Scientist: The target is a bacterial ASCH domain-containing protein, with this sequence: MPMYRALSLKQPWANLIRDGHKTIETRTWATPYRGELLLCASKIPAISPFGCAVCLVELIDCQPMRTRDWAKACIAPYAPAFGWHLGNVRPVPPIPVVGTLKIFSVELPDLLILEESQVNQYQKPLVDIKQSHRR

The starting minibinder is: MSMFIKYLREIAAMAAKEFRKNNGDKKIKSVTVIDDQGMAYTFEPDGDDPDKFKLVRIGPDDPDDSDYEYYDAYDPDGNVLYDIKIRLPKDQ

A model of the two together, with the target as the first chain:
């Protein structure tokens, strides 16, 4: 079975990366690693999917955050912060993964790449919209 | 654009339609859809079509001093699935 280099992060940020809305991950530490990275959602918070693999990405670059980068990170600015620039996002099945700190290694079966329609793990119920009287 | 973001964009458009029922042709600056984890998805009008919106921001819901009208998106069981705030231009 192949070995993957992996990184754990919290939901909903893992889903934002999987869906192409967050293209920069932020950490207070940098890495010299470049290449394939399996992003995994931690068990807490229990926002689906969690405790599992989410997507494969390519770690393209790692540099100190610039002001313009924060919009792509989907998080309020903080310091010190390094931007991990991600590309080539490929969603994977939610195979259970127990994560640990920093970049770790995990042995998994060959991962299938999911189509967009297969990724939707949230129900999208019909909704009714009403004006709220609360503030 | 992901299917989830398309779903939220539809919710924003539905909220704008509900807003117009009581506010006529007043302009909308933005519609923000907020999930139960506090992540905010902000949409702005996309051209002159009152039913078209574009996503402009994803991030934590930040407090500010803008004038808002508030809406809720209810699921079929009657639970609030999303909080919604509609921002008006200051001169309306």
């Amino acid at each position: 079975m192949p070995m993957y280099r992996a990184l754990s992060l919290k939901q909903p940020w893992a889903n934002l990366i999987r869906d192409g809305h967050k293209t920069i991950e932020t950490r207070t530490w940098a890495t010299p690693y470049r290449g394939e990275l399996l992003l995994c959602a931690s068990k807490i918070p229990a926002i689906s999917p969690f405790g599992c693999a989410v997507c494969l990405v390519e770690l393209i670059d790692c540099q100190p955050m610039r002001t313009r980068d924060w919009a792509k990170a989907c998080i309020a600015p903080y310091a010190p912060a390094f931007g991990w620039h991600l590309g080539n996002v490929r969603p994977v099945p939610p195979i259970p993964v127990v994560g640990t700190l920093k970049i770790f290694s995990v042995e998994l079966p060959d991962l299938l790449i999911l189509e967009e329609s297969q990724v939707n793990q949230y129900q999208k119920p019909l909704v009714d919209i009403k004006q709220s009287h609360r503030r | 654009m992901s299917m989830f973001i398309k779903y939220l964009r539809e919710i924003a458009a539905m909220a704008a339609k509900e807003f117009r029922k009581n506010n006529g042709d007043k302009k909308i600056k933005s519609v923000t859809v907020i999930d139960d984890q506090g992540m905010a998805y902000t949409f702005e009008p996309d051209g002159d079509d009152p039913d078209k919106f574009k996503l402009v921001r994803i991030g934590p819901d930040d407090p500010d001093d803008s004038d808002y009208e508030y809406y809720d998106a209810y699921d079929p069981d009657g639970n609030v699935l999303y909080d919604i705030k509609i921002r008006l231009p200051k001169d309306q």

Every structure and outcome here is a computed prediction, with nothing measured in a lab.

What's the verdict on the binder substitutions E18D, N22M and Y70R together?

Colleague: Unfavourable, with weaker predicted binding. E18D and N22M sit in helix 1, and Y70R trades a ring for a positive charge in strand 4. Neither the start nor this mutant can be placed reliably on the target, so contacts offer no explanation.

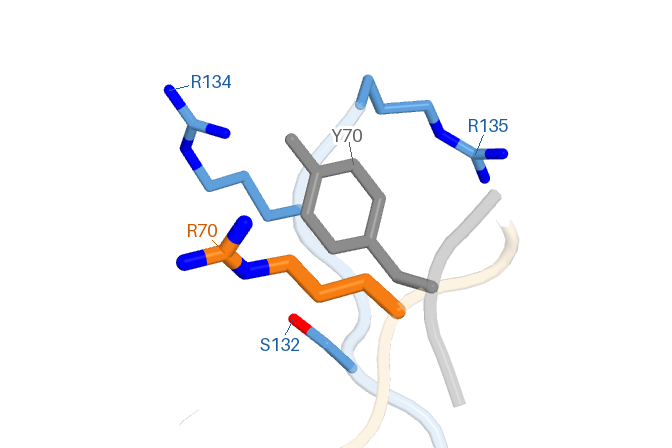
Binder substitution Y70R is shown with target S132, R134 and R135, the old side chain in gray, the new in orange and the target residues in blue. Here and below, any dashes link polar atoms that lie close in one sampled model; only those that persist from model to model count as bonds in the text.

Scientist: What verdict would you give N22H, E69R and Y71E?

Colleague: Unfavourable; predicted binding goes down. Besides the helix change, strand 4 has one charge reversed and an aromatic ring replaced by an acid. There is still no dependable pose to interpret.

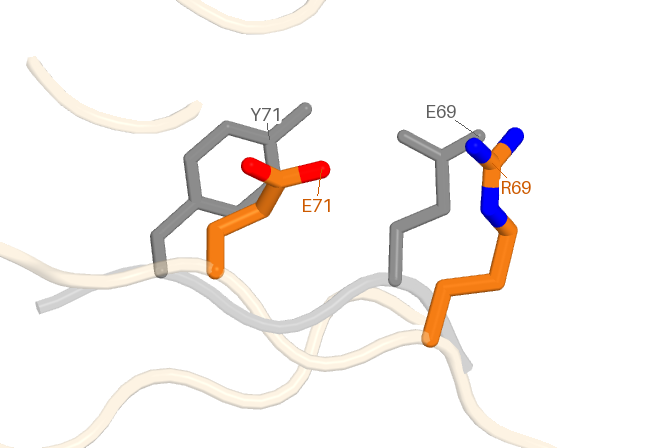
Binder substitutions Y71E and E69R are shown in overlay, with no target residue near enough to draw.

Scientist: How would Y7K alone change the interaction?

Colleague: It would be expected to weaken it. A flexible, charged lysine replaces a ring in helix 1. That suggests tyrosine suits the position better, though neither design docks clearly enough to show why.

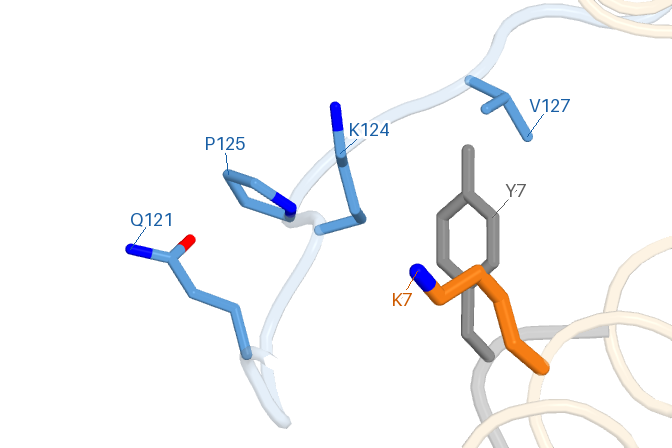
Binder substitution Y7K is shown with target Q121, K124, P125 and V127.

Scientist: True or false: a mutant with I5L, A15D and Y70T would outperform the running best.

Colleague: False, it is predicted to underperform, so the start remains the running best. Helix 1 gets a reshaped hydrophobic side chain and an aspartate, generally a poor helix former, while strand 4 loses a ring. With the placement uncertain, the cause stays open.

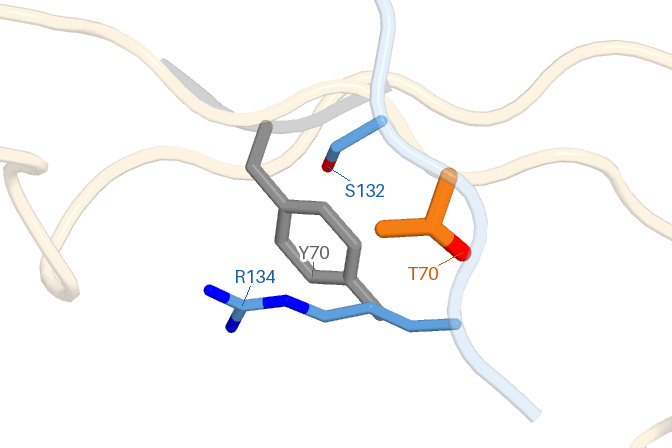
Binder substitution Y70T is shown in overlay with target S132 and R134.

Scientist: Does the S66A mutant lose affinity for the target?

Colleague: No, it gains predicted affinity and becomes the running best. The binder now takes a definite pose. The substitution removes a hydroxyl from a loop, but A66 makes no consistent contact with the target, so any effect is presumably indirect.

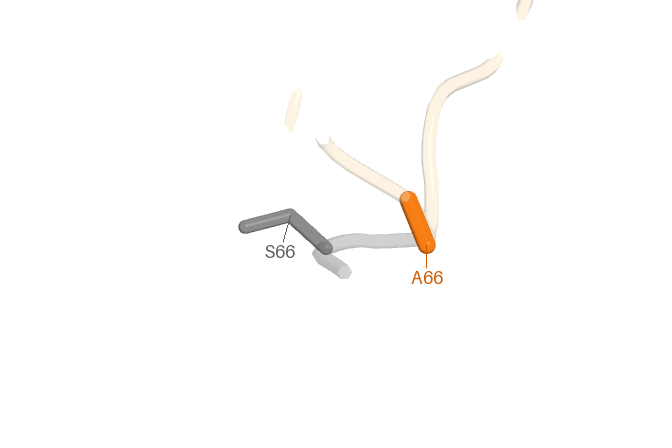
Binder substitution S66A is shown in overlay, with no target residue near enough to draw.

Scientist: With S66A carried forward, does adding T42E, D75G and V80K tend to improve or spoil binding?

Colleague: It tends to spoil it in the prediction. Binder positions 42, in strand 2, and 80, in a loop, have no lasting target contact before or after. Loop residue 75 only grazes target L126 as either aspartate or glycine. Elsewhere, binder M39 loses its packing against target L16, which may contribute, but no single substitution can be blamed.

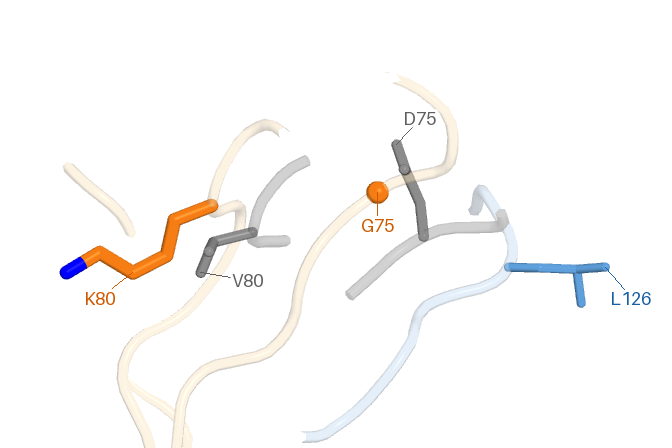
Binder substitutions D75G and V80K are shown with target L126.

Scientist: What's the verdict on Y7F, I11V and E18D?

Colleague: Strongly unfavourable, with much weaker predicted binding. In the running best, binder Y7 lies against target K124 and P125 and hydrogen-bonds to the P125 backbone. Further along helix 1, I11 meets target V127 and E18 meets target I129. The mutant has no reliable pose. Losing a hydroxyl and shortening two side chains may loosen this whole helix face, although their separate effects are unknown.

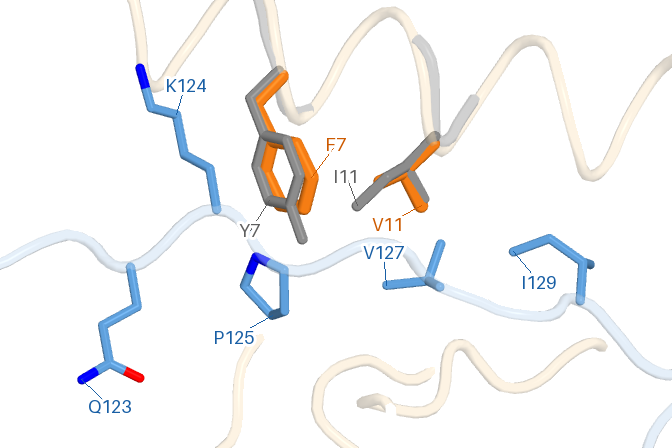
Binder substitutions Y7F and I11V are shown in overlay with target Q123, K124, P125, V127 and I129.

Scientist: What verdict would you give M3A?

Colleague: Unfavourable; computed binding goes down. Binder M3, at the beginning of helix 1, only brushes target K124, yet with alanine there the placement becomes uncertain. So slight a contact doesn't readily explain the loss.

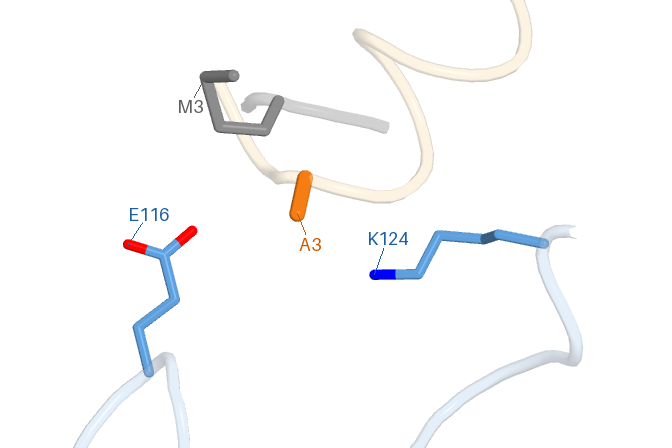
Binder substitution M3A is shown with target E116 and K124.

Scientist: How would F4L change the interaction?

Colleague: It would weaken it, according to the prediction. Binder F4, in helix 1, rests against target Y122, and the leucine mutant has no settled pose. Leucine is hydrophobic too, so the size or flatness of the ring may be what matters.

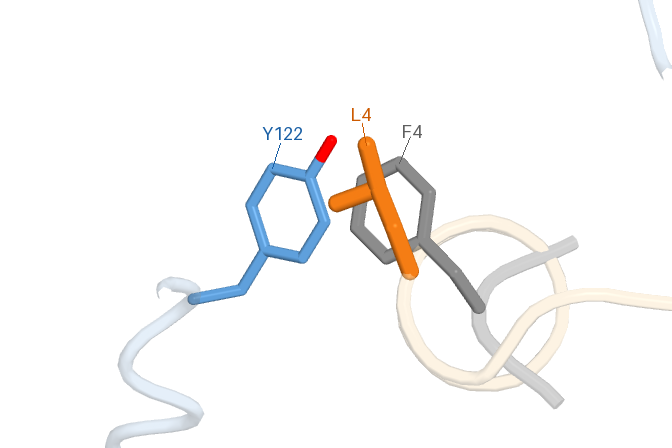
Binder substitution F4L is shown with target Y122.

Scientist: True or false: combining I11V, Y70F and Y74T would beat the running best.

Colleague: False, it is predicted to fall far behind. In the running best, strand 4 pairs with the target backbone, binder Y70 with target S132 and binder Y74 with target D128. Y70 also packs against and hydrogen-bonds to target R135, while Y74 lies against target K130. The mutant removes Y70's hydroxyl and Y74's ring, trims binder I11 beside target V127, and no longer docks convincingly. Any of those losses could contribute.

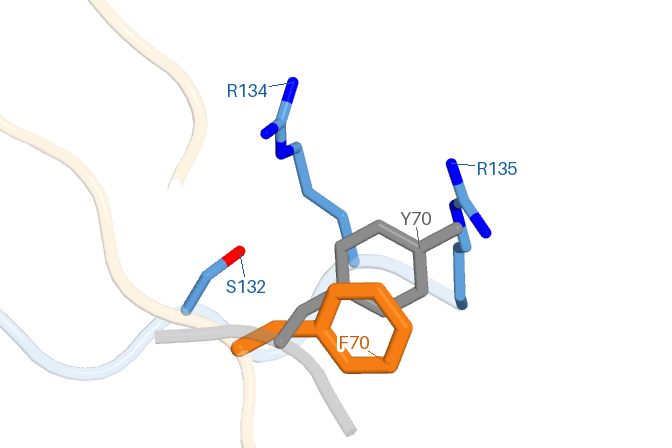
Binder substitution Y70F is shown with target S132, R134 and R135.

Scientist: Does a mutant with M3A, K52E and Y82F lose affinity?

Colleague: No, it gains a great deal of predicted affinity, and all three substitutions join S66A in the running best. The binder shifts on the target. Where M3 skimmed target K124, A3 makes a backbone hydrogen bond to target D19. In strand 5, Y82 had no persistent contact, but the less polar F82 packs against target I47. Loop position 52 stays out of the interface.

Binder S2 also settles against target D19 and H21, and binder F4 leaves target Y122 for P12. Binder I5 gives up its contact with target H21, and binder Y7 its hydrogen bond to target P125. M3A alone was unfavourable, so the gain seems to need at least one of the other substitutions, neither of which is tested alone.

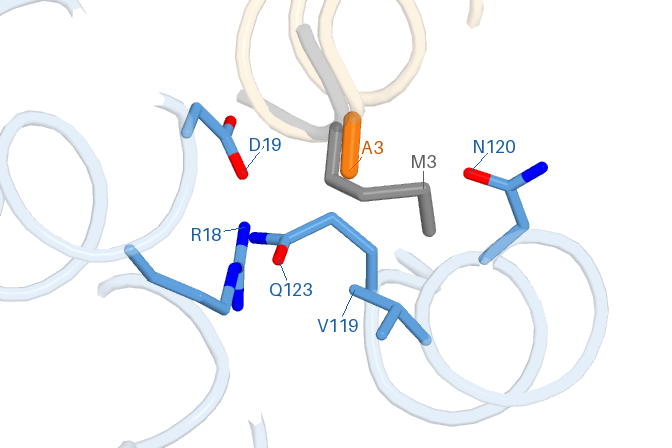
Binder substitution M3A is shown in overlay with target R18, D19, V119, N120 and Q123.

Scientist: On that background, does Y74I tend to improve or spoil binding?

Colleague: It is predicted to spoil it badly. Like the tyrosine, binder I74 pairs with the backbone of target D128 and touches target K130, so the contacts alone don't explain the drop. Perhaps a broad ring covers the lysine's long side chain better than a branched residue does, which would also fit the earlier mutant containing Y74T.

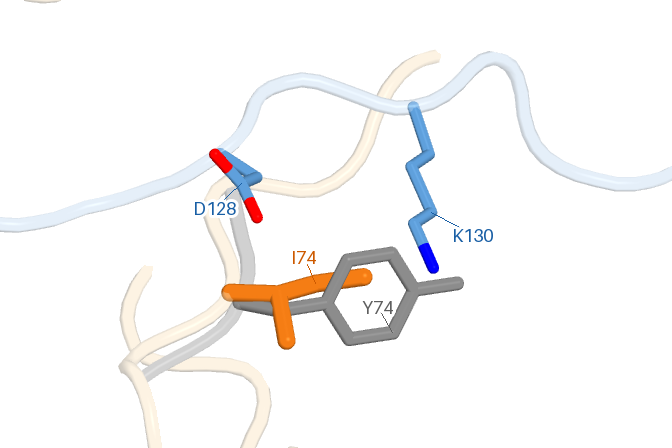
Binder substitution Y74I is shown with target D128 and K130.

Scientist: What's the verdict on Y7W?

Colleague: Very unfavourable, with far weaker modelled binding. Binder Y7 now nestles among target I47, S48, Q123, K124 and P125, and with tryptophan no trustworthy pose emerges. The larger ring may not fit. Since lysine also fared worse, as did the mutant containing phenylalanine, the preference seems to be for tyrosine in particular.

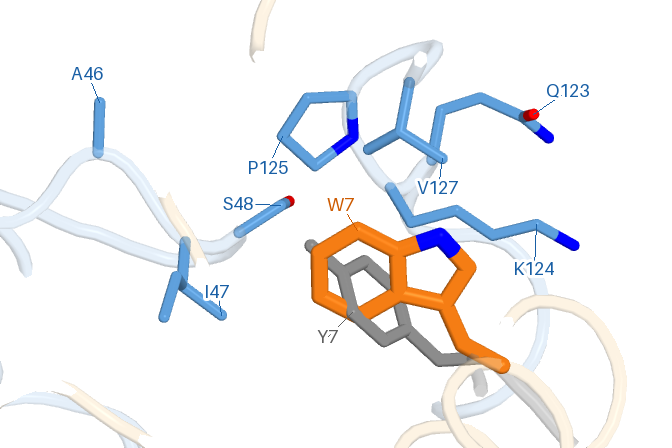
Binder substitution Y7W is shown with target A46, I47, S48, Q123, K124, P125 and V127.

Scientist: What verdict would you give E18I, Y71H and P76M?

Colleague: Unfavourable; predicted binding drops sharply. Binder E18 touches target I129, binder Y71 spreads over target I129, K130 and Q131, and the binder's loop residue P76 rests on target L126. The mutant can't be placed with confidence. A smaller, more polar ring at 71 or a looser loop at 76 could be responsible, as could the branched side chain at 18.

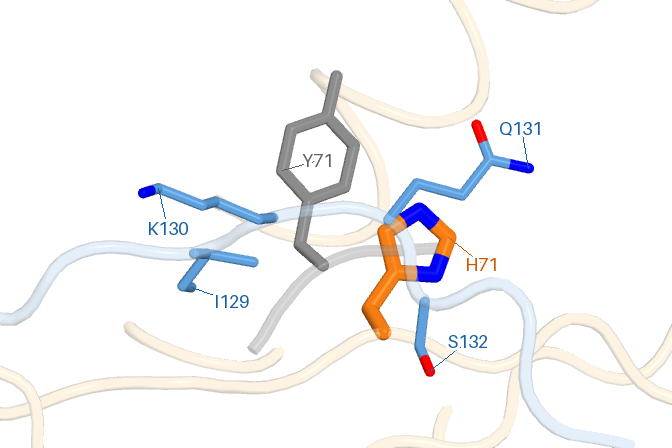
Binder substitution Y71H is shown with target I129, K130, Q131 and S132.

Scientist: How would F4G, A15D and L81I change the interaction?

Colleague: They would be expected to weaken it greatly. Binder F4 sits against target P12, N15 and L16, with its backbone hydrogen-bonded to target D19. Binder A15 just reaches target I129, and L81, in strand 5, covers target P45 and A46. The mutant has no clear pose. Glycine removes the ring and may fray the helix, aspartate brings charge near a hydrophobic residue, and isoleucine changes the packing shape, but these effects can't be separated.

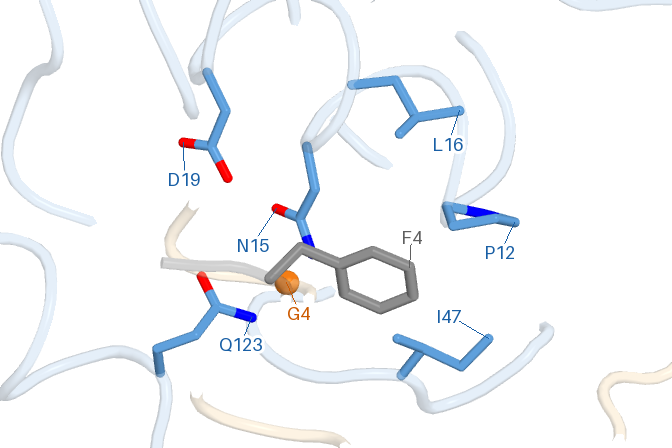
Binder substitution F4G is shown in overlay with target P12, N15, L16, D19, I47 and Q123.

Scientist: Does a mutant with A15M, P76V and D83K lose affinity?

Colleague: Yes, much of the predicted affinity is lost, along with any definite pose. Binder D83, in strand 5, forms a salt bridge with target R134, which lysine would plausibly turn into repulsion. The mutant also adds bulk near target I129 and replaces the proline against target L126, so the charge reversal is only one candidate.

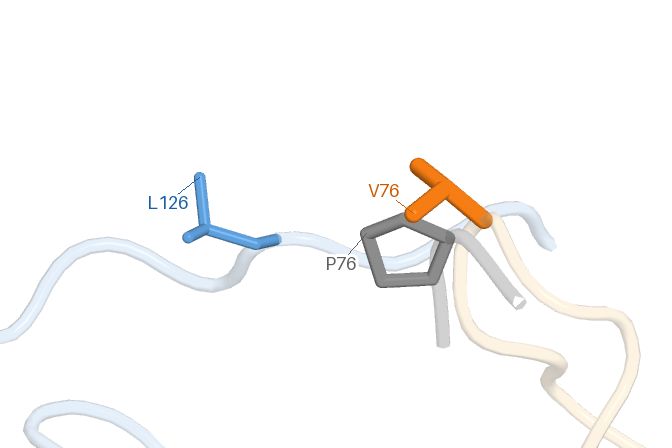
Binder substitution P76V is shown in overlay with target L126.

Scientist: Which design is best overall?

Colleague: The one carrying M3A, K52E, S66A and Y82F, which is predicted to bind far better than the start, with a confidently modelled interface. Its sequence is: MSAFIKYLREIAAMAAKEFRKNNGDKKIKSVTVIDDQGMAYTFEPDGDDPDEFKLVRIGPDDPDDADYEYYDAYDPDGNVLFDIKIRLPKDQ

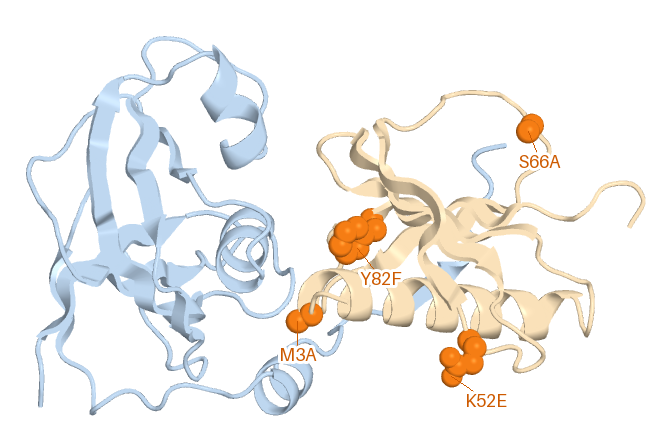
The whole final complex is shown with the target pale blue, the binder pale orange and the side chains that differ from the start as orange spheres.

Scientist: So what does this target want from a binder?

Colleague: The predictions favour a strand that pairs with the target's backbone, through binder Y70, D72 and Y74 against target S132, K130 and D128. They favour tyrosines at binder 70, 71 and 74 to cover the neighbouring target side chains, with the most direct evidence at 74. Acids at binder 72 and 83 form salt bridges with target R134.

In helix 1, they favour phenylalanine at 4 against target P12, N15 and L16, and tyrosine at 7 between the target loops bearing I47 and P125. Binder E10, I11, M14 and E18 follow the hydrophobic run of target P125, V127 and I129, while the backbone of binder A3 and F4 bonds to target D19. Nonpolar binder L81 and F82 cover target P45 to I47, and binder P76 meets target L126.

The predictions argue against replacing the rings at binder 4, 7 and 74, even with a larger ring at 7. Less certainly, since the evidence comes from combined substitutions, they discourage trimming the helix face or putting an acid at 15 or a positive charge at 83. Alanine at 3 is favoured only in company, here with K52E and Y82F.